The target is the F0F1 ATP synthase subunit delta of Mycoplasmopsis cynos.

Target sequence: MYQKSHASAYAVAIFDIVQEEKEDKFKKLQNEFELLKEIIDSNPEFIDYLKNDSISETTRLETIDLAFKDFDWIITNTLKVVTIRKAITYLKKIIIEYLKLSNRHLKVRYIQVVSRLSIIRKATWRYKIKITKNHT

Starting antibody Fv, numbered sequentially along each chain: VH: EVQLVESGGGLVQPGGSLRLSCAASGFTFSKYIMHWVRQAPGKGLEWVSAIRSKGRRTYYADSVKGRFTISRDNSKNTLYLQMNSLRAEDTAVYYCARPKGALNLPLDPLAVWGQGTLVTVSS VL: DIQMTQSPSSLSASVGDRVTITCQASQDIGMFLNWYQQKPGKAPKLLIYDADNLETGVPSRFSGSGSGTDFTFTISSLQPEDIATYYCQQVIDRPYTFGQGTKVEIK

Predicted structure:
């Protein structure tokens, strides 16, 4: 039995959008969402900033664009959507739920690729992209 | 200046077919999930169908599943609803609608609506 | 399917009155509830999204509140141009069901 939550509804919506992109984008977005999780864990003041209704919405959205200019648009749009929808307190849980969906998807794809390549060779791809951006 | 204009409604006999079109302008159509919503005369709103931005995933209300097909042509900025095996209870004004959000979330409110096209299914 | 029940089905009130409409979901939908206005012969118009956020350009006399299963829509001072039918809609799960509507008239 699966119970819908605010976080899982956002995560499913994000995952559905990524499913319409090229398959290579799953790896990129998994790495970028993992990095985003590390950034918000290390910078709780950034979450406080996005929650601060005394700062105009326009200013907060511009800050997202500046701080994450090198991230995929799905990352910056996720941050903007949760800011606009006043759902920033769910952001970490949204990321965790999305990564669960992404990990399941990538594990199935990896198994399918390895099965097709089993006659020729084994290939294990491990991308570790640690990008230290906006270490504010 | 953001506009949705439905067309293709009309009178049709039970068991017949119609194809509705929704012409979109003033925004980047290919980035948005699109919806059809209908309203029987004197009745409330009923969600009918949605199609994701690339057109690869589609969703239907149980009342129309198997009979209606939602599609889109992003090169023509046009949303379609192919309606087959029409029944009297399909008589309604059909609206196309676009979500508010830049992320195109299915959970987004429907911020932009066309004026609708009337489909009448009658002997 | 998540069923949305609005109350009342219709009401009449005088200009300046406070009008309250309720919407009840058959299960917990969080804050994933929107309110639409439909004037006679027109397409629906979004007023409130995510239970309590006022859409841009919508007069401040309109407001929403609630979460979970019980939601309230309020017009603080009814105006003649507010004659319409009002609909709630849940968007947590497909099909994205609407309430049956509340018709608001001026006495």
């Amino acid at each position: 039995m699966y119970q819908k939550s605010h976080a899982s509804a956002y995560a499913v919506a994000i995952f559905d959008i990524v499913q319409e992109e090229k398959e290579d984008k799953f790896k990129k977005l998994q790495n970028e969402f993992e990095l985003l999780k590390e950034i918000i864990d290390s910078n709780p003041e950034f979450i406080d900033y996005l929650k601060n209704d005394s700062i105009s919405e326009t200013t907060r959205l511009e800050t997202i664009d500046l701080a994450f200019k090198d991230f995929d648009w799905i990352i910056t749009n996720t941050l903007k959507v949760v800011t606009i929808r006043k759902a920033i307190t769910y952001l970490k849980k949204i990321i965790i739920e999305y990564l669960k969906l992404s990990n399941r998807h990538l594990k199935v794809r990896y198994i399918q690729v390895v099965s097709r390549l089993s006659i020729i060779r084994k290939a294990t791809w491990r991308y570790k992209i640690k990008i230290t951006k906006n270490h504010t | 200046e953001v506009q949705l204009v439905e067309s293709g409604g009309g009178l049709v006999q039970p068991g017949g077919s119609l194809r509705l079109s929704c012409a979109a302008s003033g925004f980047t159509f290919s980035k948005y999930i699109m919806h059809w919503v209908r309203q029987a005369p004197g009745k409330g709103l009923e969600w009918v169908s949605a199609i994701r931005s690339k057109g690869r995933r589609t969703y239907y209300a149980d009342s129309v599943k198997g009979r209606f097909t939602i599609s889109r042509d992003n090169s023509k900025n046009t949303l379609y609803l192919q309606m087959n095996s029409l029944r009297a209870e399909d008589t309604a004004v059909y609206y196309c609608a676009r979500p508010k959000g830049a992320l195109n979330l299915p959970l987004d409110p429907l911020a932009v609506w066309g004026q609708g096209t009337l489909v009448t299914v009658s002997s | 399917d998540i069923q949305m029940t609005q109350s009342p089905s219709s009401l009449s009130a005088s200009v300046g009155d406070r009008v309250t409409i309720t919407c009840q979901a058959s299960q917990d939908i969080g804050m994933f509830l929107n309110w639409y206005q439909q004037k006679p012969g027109k397409a629906p118009k979004l007023l409130i999204y995510d239970a309590d956020n006022l859409e841009t350009g919508v007069p401040s006399r309109f407001s929403g509140s609630g979460s979970g299963t019980d939601f309230t829509f309020t017009i603080s001072s009814l105006q003649p141009e507010d004659i319409a039918t009002y609909y709630c809609q849940q968007v947590i799960d497909r099909p994205y069901t609407f309430g049956q509507g509340t018709k608001v008239e001026i006495k």

All structures and binding outcomes here come from computed models of the complex, and none was measured.

What do heavy-chain Leu107→Ile and light-chain Met31→Asn do to the starting design? It is predicted to bind better, and this version becomes the running best. In CDR-H3, Ile107 keeps target Tyr10 but trades Ala9 and Ala13 for packing and a backbone hydrogen bond with Arg85. In CDR-L1, Asn31 hydrogen-bonds to target His6 through its side chain, where methionine used its backbone. Either replacement could explain the gain.

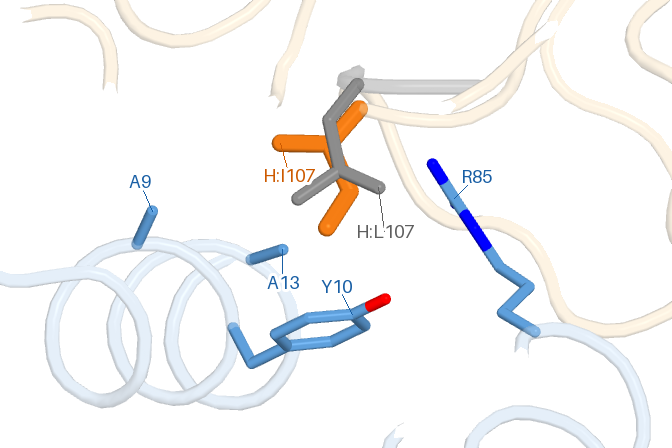
Heavy-chain Leu107→Ile, old side chain gray and new orange, with target Ala9, Tyr10, Ala13 and Arg85 in blue. Dashes in these pictures mark polar contacts in a single prediction; only those that persist from model to model count as bonds in the text.

What follows from heavy-chain Arg52→Tyr and Ile107→His with light-chain Arg94→Tyr? The design is predicted to bind better, so all three carry forward. In CDR-H2, Tyr52 gives up a salt bridge to target Glu20 but still packs there and hydrogen-bonds to Asp16. His107 touches only target Ala13, and Tyr94 loses arginine's salt bridge to target Asp16. Apparently, not every charge pair is essential.

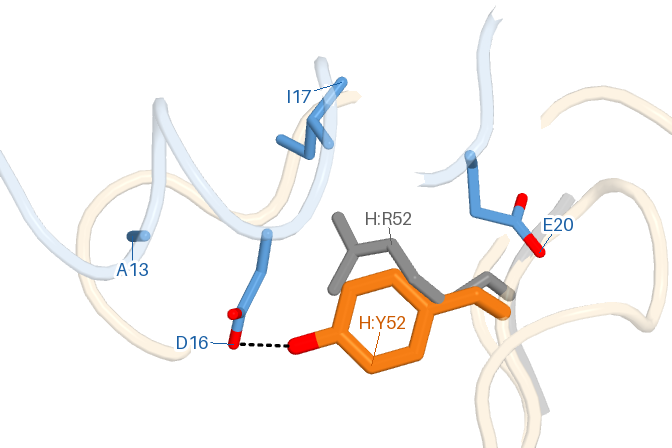
Heavy-chain Arg52→Tyr with target Asp16, Ile17 and Glu20.

How do heavy-chain Tyr52→His and Lys54→Arg fare? This variant is predicted to bind far worse than the running best. Tyr52 had engaged target Asp16 and Glu20, and Lys54 target Glu20 and Glu21. The new complex cannot be modelled reliably, so its contacts offer no explanation.

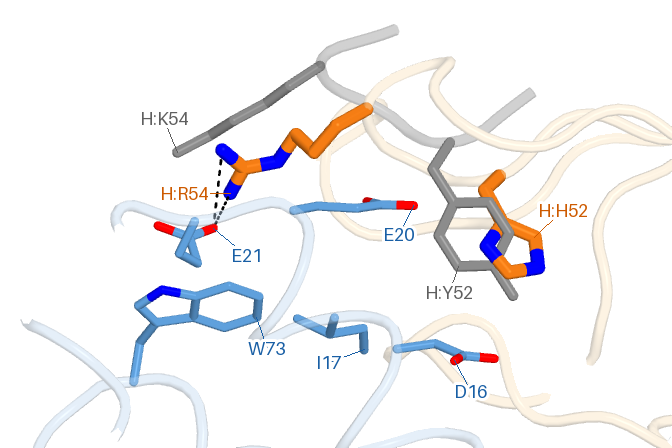
Heavy-chain Tyr52→His and Lys54→Arg with target Asp16, Glu20 and Glu21.

What if heavy-chain Lys54→Arg and Gly101→Phe accompany light-chain Phe32→Leu? The combination is predicted to bind worse and is dropped. Arg54 repeats lysine's contacts, and Phe101 reaches target Ile84 and Arg85, where glycine had no stable partner. Leu32 retains target His6 but loses Ala9 and Tyr10. In this setting, the lost packing may outweigh the new.

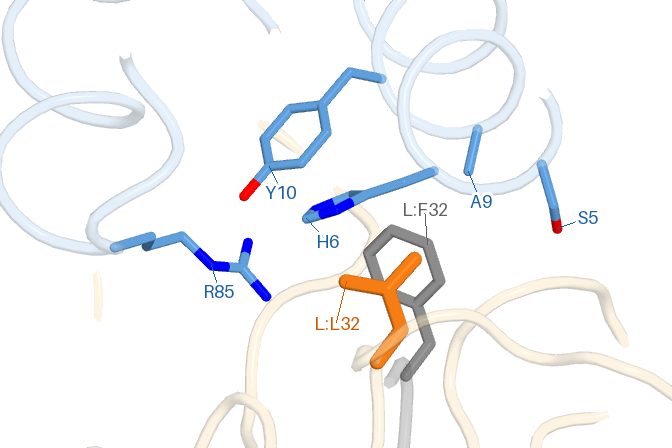
Light-chain Phe32→Leu with target His6, Ala9 and Tyr10.

What comes of heavy-chain Tyr52→Leu with light-chain Asp50→Glu and Ile92→Val? The result is predicted to bind much worse. Leu52 still lies against target Asp16 and Glu20 but has no hydroxyl to bond with Asp16. Glu50 preserves the salt bridge to target Arg85, while the shorter Val92 loses target Ala9. Both losses plausibly contribute.

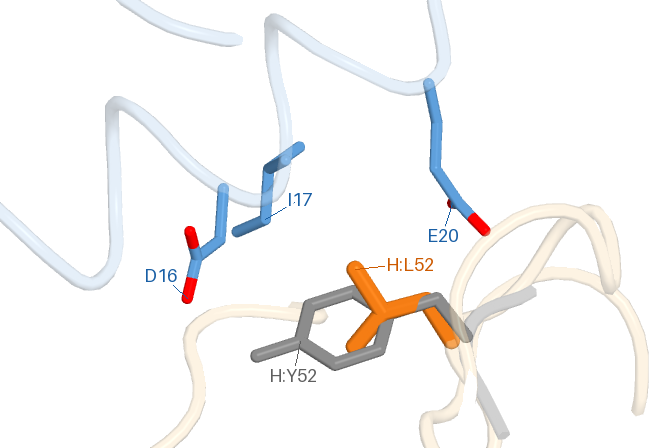
Heavy-chain Tyr52→Leu with target Asp16, Ile17 and Glu20.

How does the running best respond to heavy-chain Lys54→Arg, Gly101→Phe and His107→Ile? It is predicted to bind better, and all three are kept. Arg54 adds packing against target Glu21, and Phe101 meets target Val81, Ile84 and Arg85. Ile107 recovers target Tyr10 and the backbone hydrogen bond to Arg85. Arg54 and Phe101 also appeared in the fourth trial, so the different outcome points to Ile107, the retained light-chain Phe32, or both.

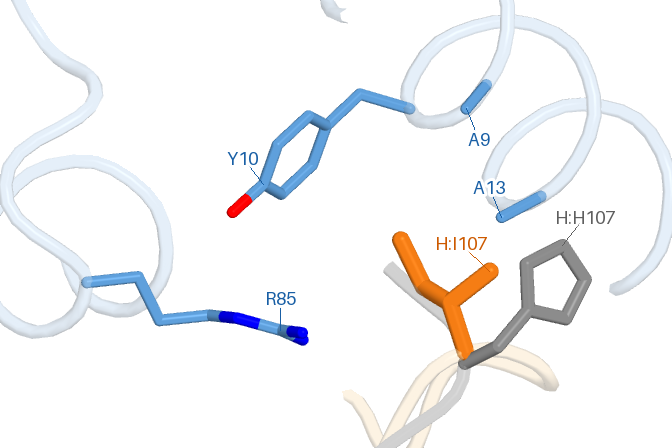
Heavy-chain His107→Ile with target Tyr10, Ala13 and Arg85.

What about heavy-chain Leu103→Asn and Asn104→Gly with light-chain Phe32→Leu? Predicted to bind better, this design becomes the running best. Asn103 keeps target Trp73, sheds Ile74 and Thr78, and makes a backbone hydrogen bond to Asn77. Gly104, like asparagine, only grazes target Ile17, but its flexibility may help the loop settle. Leu32 loses target Ala9, this time keeping Tyr10 as well as His6. Their effects cannot be separated.

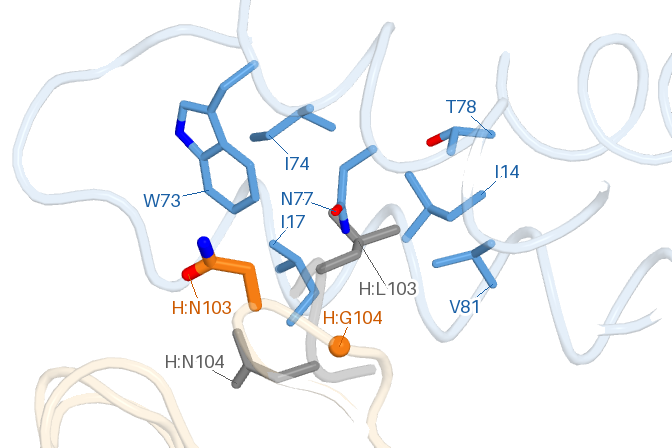
Heavy-chain Leu103→Asn and Asn104→Gly with target Ile17, Trp73 and Asn77.

Where do heavy-chain Tyr52→Ser, Arg54→Lys and Asn103→Leu lead? They give a design predicted to bind far worse. Ser52 hydrogen-bonds to target Glu20 but loses the ring's packing and the bond to Asp16. Lys54 no longer packs against target Glu21 and Lys22, and Leu103 exchanges its backbone bond to target Asn77 for wider nonpolar contact. Any of these could be costly.

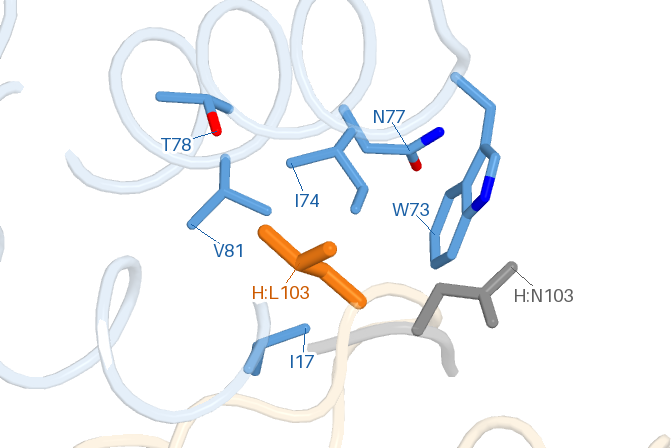
Heavy-chain Asn103→Leu with target Ile17, Trp73, Ile74 and Asn77.

What happens with heavy-chain Ile33→Tyr and Pro106→Trp plus light-chain Ile92→Tyr? The antibody is predicted to bind much worse. Position 33 stays marginal, Trp106 swaps target Ile17 for Asp16, and Tyr92 adds hydrogen bonds to the target backbone at Lys4 and Ser5. Meanwhile, heavy-chain Tyr52 loses target Ile17, and heavy-chain Gly55 its bond to target Glu20. The bulky rings may unsettle CDR-H2.

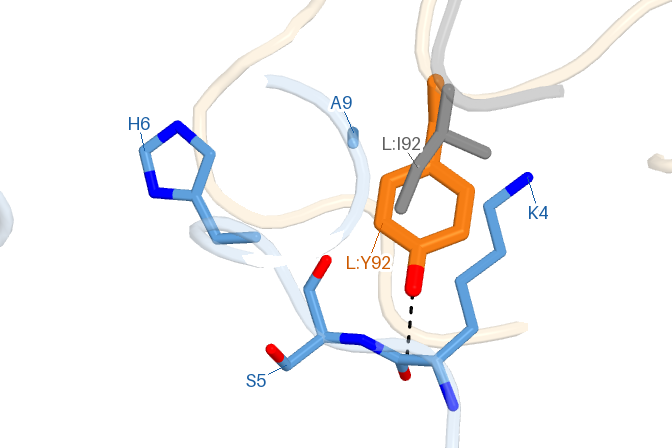
Light-chain Ile92→Tyr with target Lys4, Ser5 and Ala9.

What is the effect of heavy-chain Ser53→Thr and Pro106→Ile? The design is predicted to bind better, and both replacements stay. Thr53, like serine, only brushes target Glu20. Ile106 hardly reaches target Ala13, whereas proline rested against Ala13 and Ile17. Heavy-chain Tyr59 gains packing with target Asp16, but the contacts do not clearly explain the improvement.

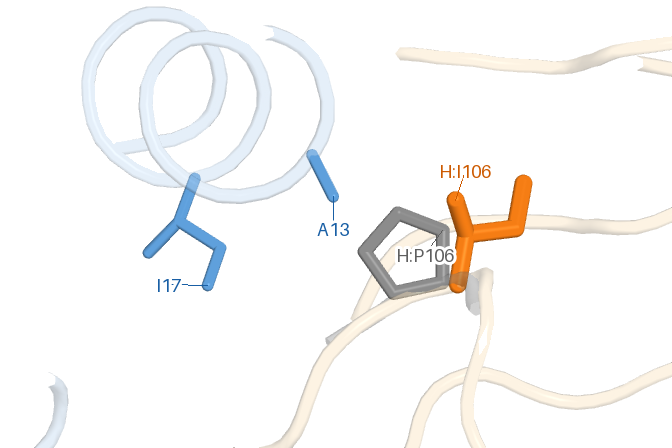
Heavy-chain Pro106→Ile with target Ala13 and Ile17.

How do heavy-chain Gly104→Asn and light-chain Leu32→Phe compare with the running best? With these starting residues restored, the design is predicted to bind far worse. Asn104 makes only glancing contact, and Phe32 regains target Ala9. Elsewhere, light-chain Gln27 and Ile92 lose target Gln3 and Ser5, respectively. The larger side chains may shift the surrounding loops.

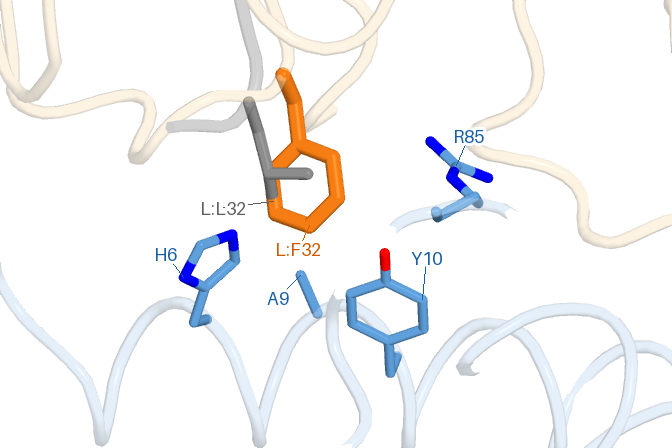
Light-chain Leu32→Phe with target His6, Ala9 and Tyr10.

What if heavy-chain Arg57→Lys joins light-chain Asp50→Leu and Asp93→Phe? This variant is predicted to bind much worse. Lys57 keeps the salt bridge to target Asp16. Leu50 and Phe93 lie against target Arg85 and Lys4, respectively, but cannot form the aspartates' salt bridges. Losing those charge pairs is a likely cost, alongside light-chain Asn31's lost bond to target His6.

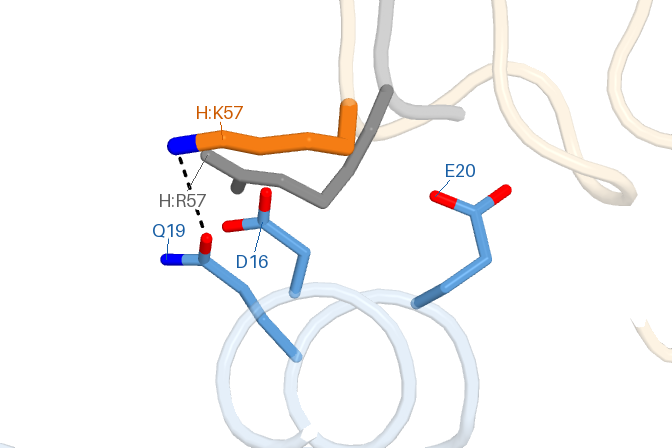
Heavy-chain Arg57→Lys with target Asp16, Gln19 and Glu20.

How do light-chain Asn31→Phe, Leu32→Phe and Ile92→Arg work out? The resulting antibody is predicted to bind far worse. Phe31 bonds to target His6 through its backbone, lacking asparagine's amide. Phe32 adds target Ala9, while Arg92 leaves target Lys4 and bonds to the backbone of Ser5. Light-chain Asp93 also stops packing against target Lys4, so a positive charge may be unwelcome near that lysine.

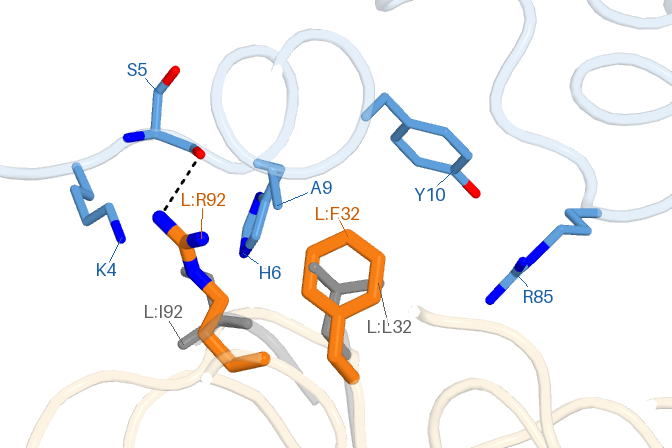
Light-chain Leu32→Phe and Ile92→Arg with target Lys4, Ser5, His6 and Ala9.

What results from heavy-chain Tyr52→Asp, Arg56→Gly and Gly104→Thr? The design is predicted to bind much worse. Asp52 puts a negative charge beside target Glu20, and Gly56 loses arginine's hold on target Glu20 and Glu21. Although Thr104 packs against target Ile17, heavy-chain residues 54, 55 and 57 lose their backbone bonds to target Glu20. Repulsion and a looser loop could both be responsible.

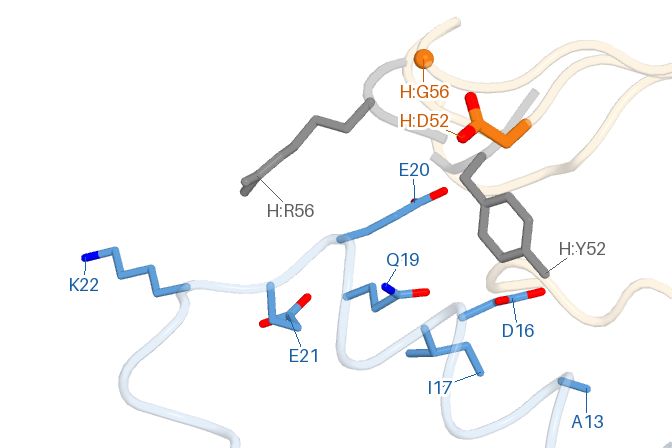
Heavy-chain Tyr52→Asp and Arg56→Gly with target Asp16, Glu20 and Glu21.

And heavy-chain Tyr52→Leu with Gly104→Leu? This design is predicted to bind worse. Leu104 finds target Asn77 and Val81, but Leu52 loses target Ile17 and the hydrogen bond to Asp16. The outcome again suggests that tyrosine suits position 52, though neither replacement is tested alone.

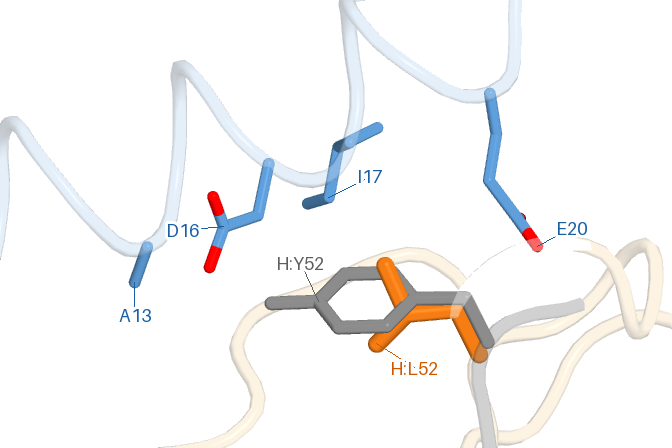
Heavy-chain Tyr52→Leu with target Ala13, Asp16, Ile17 and Glu20.

What do heavy-chain Tyr59→Lys and Ile107→Phe bring? They yield a variant predicted to bind far worse. Lys59 replaces tyrosine's hydrogen bond and packing at target Asp16 with a salt bridge. Phe107 touches target Ala13 but gives up Tyr10 and the bond to Arg85. Heavy-chain Leu105 also loses target Tyr10 and Ala13, suggesting that the ring displaces CDR-H3.

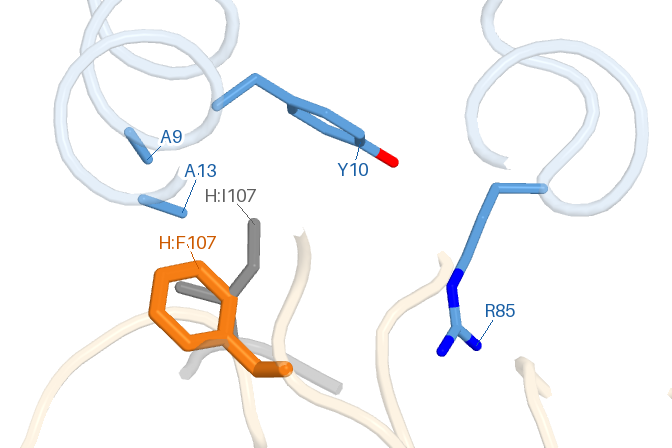
Heavy-chain Ile107→Phe with target Tyr10, Ala13 and Arg85.

How does heavy-chain Arg56→Tyr fare with light-chain Asp50→Lys and Ile92→Leu? The combination is predicted to bind much worse. Arg56 had held target Glu20 and Glu21, Asp50 target Arg85, and Ile92 target Lys4 and Ser5. No dependable arrangement emerges for the new complex, so repulsion between Lys50 and target Arg85 remains a guess.

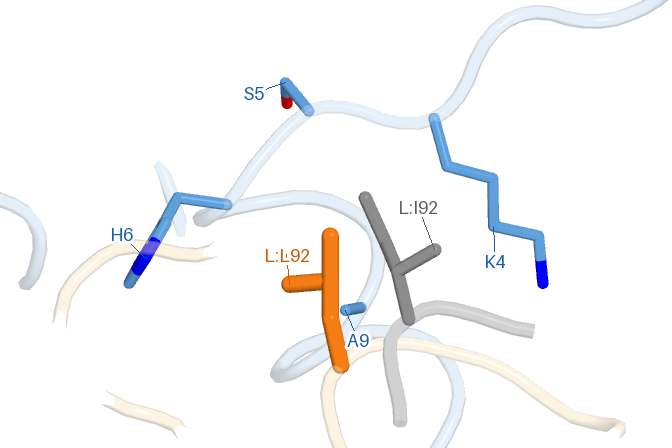
Light-chain Ile92→Leu with target Lys4, Ser5 and Ala9.

The best design overall comes from the tenth trial and is predicted to bind far better than the start, with a confidently modelled interface. It carries heavy-chain Arg52→Tyr, Ser53→Thr, Lys54→Arg, Gly101→Phe, Leu103→Asn, Asn104→Gly, Pro106→Ile and Leu107→Ile, with light-chain Met31→Asn, Phe32→Leu and Arg94→Tyr.

Final sequence: VH: EVQLVESGGGLVQPGGSLRLSCAASGFTFSKYIMHWVRQAPGKGLEWVSAIYTRGRRTYYADSVKGRFTISRDNSKNTLYLQMNSLRAEDTAVYYCARPKFANGLIIDPLAVWGQGTLVTVSS VL: DIQMTQSPSSLSASVGDRVTITCQASQDIGNLLNWYQQKPGKAPKLLIYDADNLETGVPSRFSGSGSGTDFTFTISSLQPEDIATYYCQQVIDYPYTFGQGTKVEIK

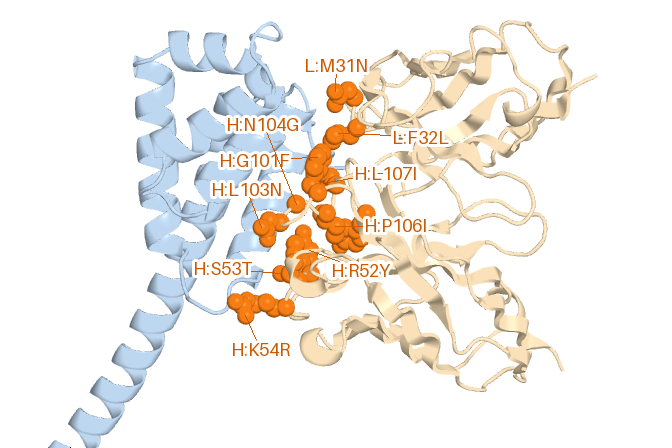
The final complex, target pale blue and binder pale orange, with side chains that differ from the start as orange spheres.

Against the target's acidic Asp16, Glu20 and Glu21, the predictions favor heavy-chain tyrosines at 52 and 59, arginines at 54, 56 and 57, and a CDR-H2 backbone that bonds to target Glu20. For the largely nonpolar surface of target Tyr10, Ala13, Ile14, Val81 and Ile84, they favor heavy-chain Phe101 and aliphatic Leu105 and Ile107, with Asn103 beside target Asn77 and a flexible Gly104. They pair target Arg85 with heavy-chain Asp108 and light-chain Asp50, and target Lys4 with light-chain Asp93 and Ile92. Around target His6, they prefer polar light-chain Asn31 and, in the final setting, Leu32.

Since replacements always came in groups, these preferences are inferred. The predictions argue against removing heavy-chain Tyr52, giving up the light-chain aspartates, placing like charges together, or adding bulk that gains local contact while pulling neighboring residues off the target.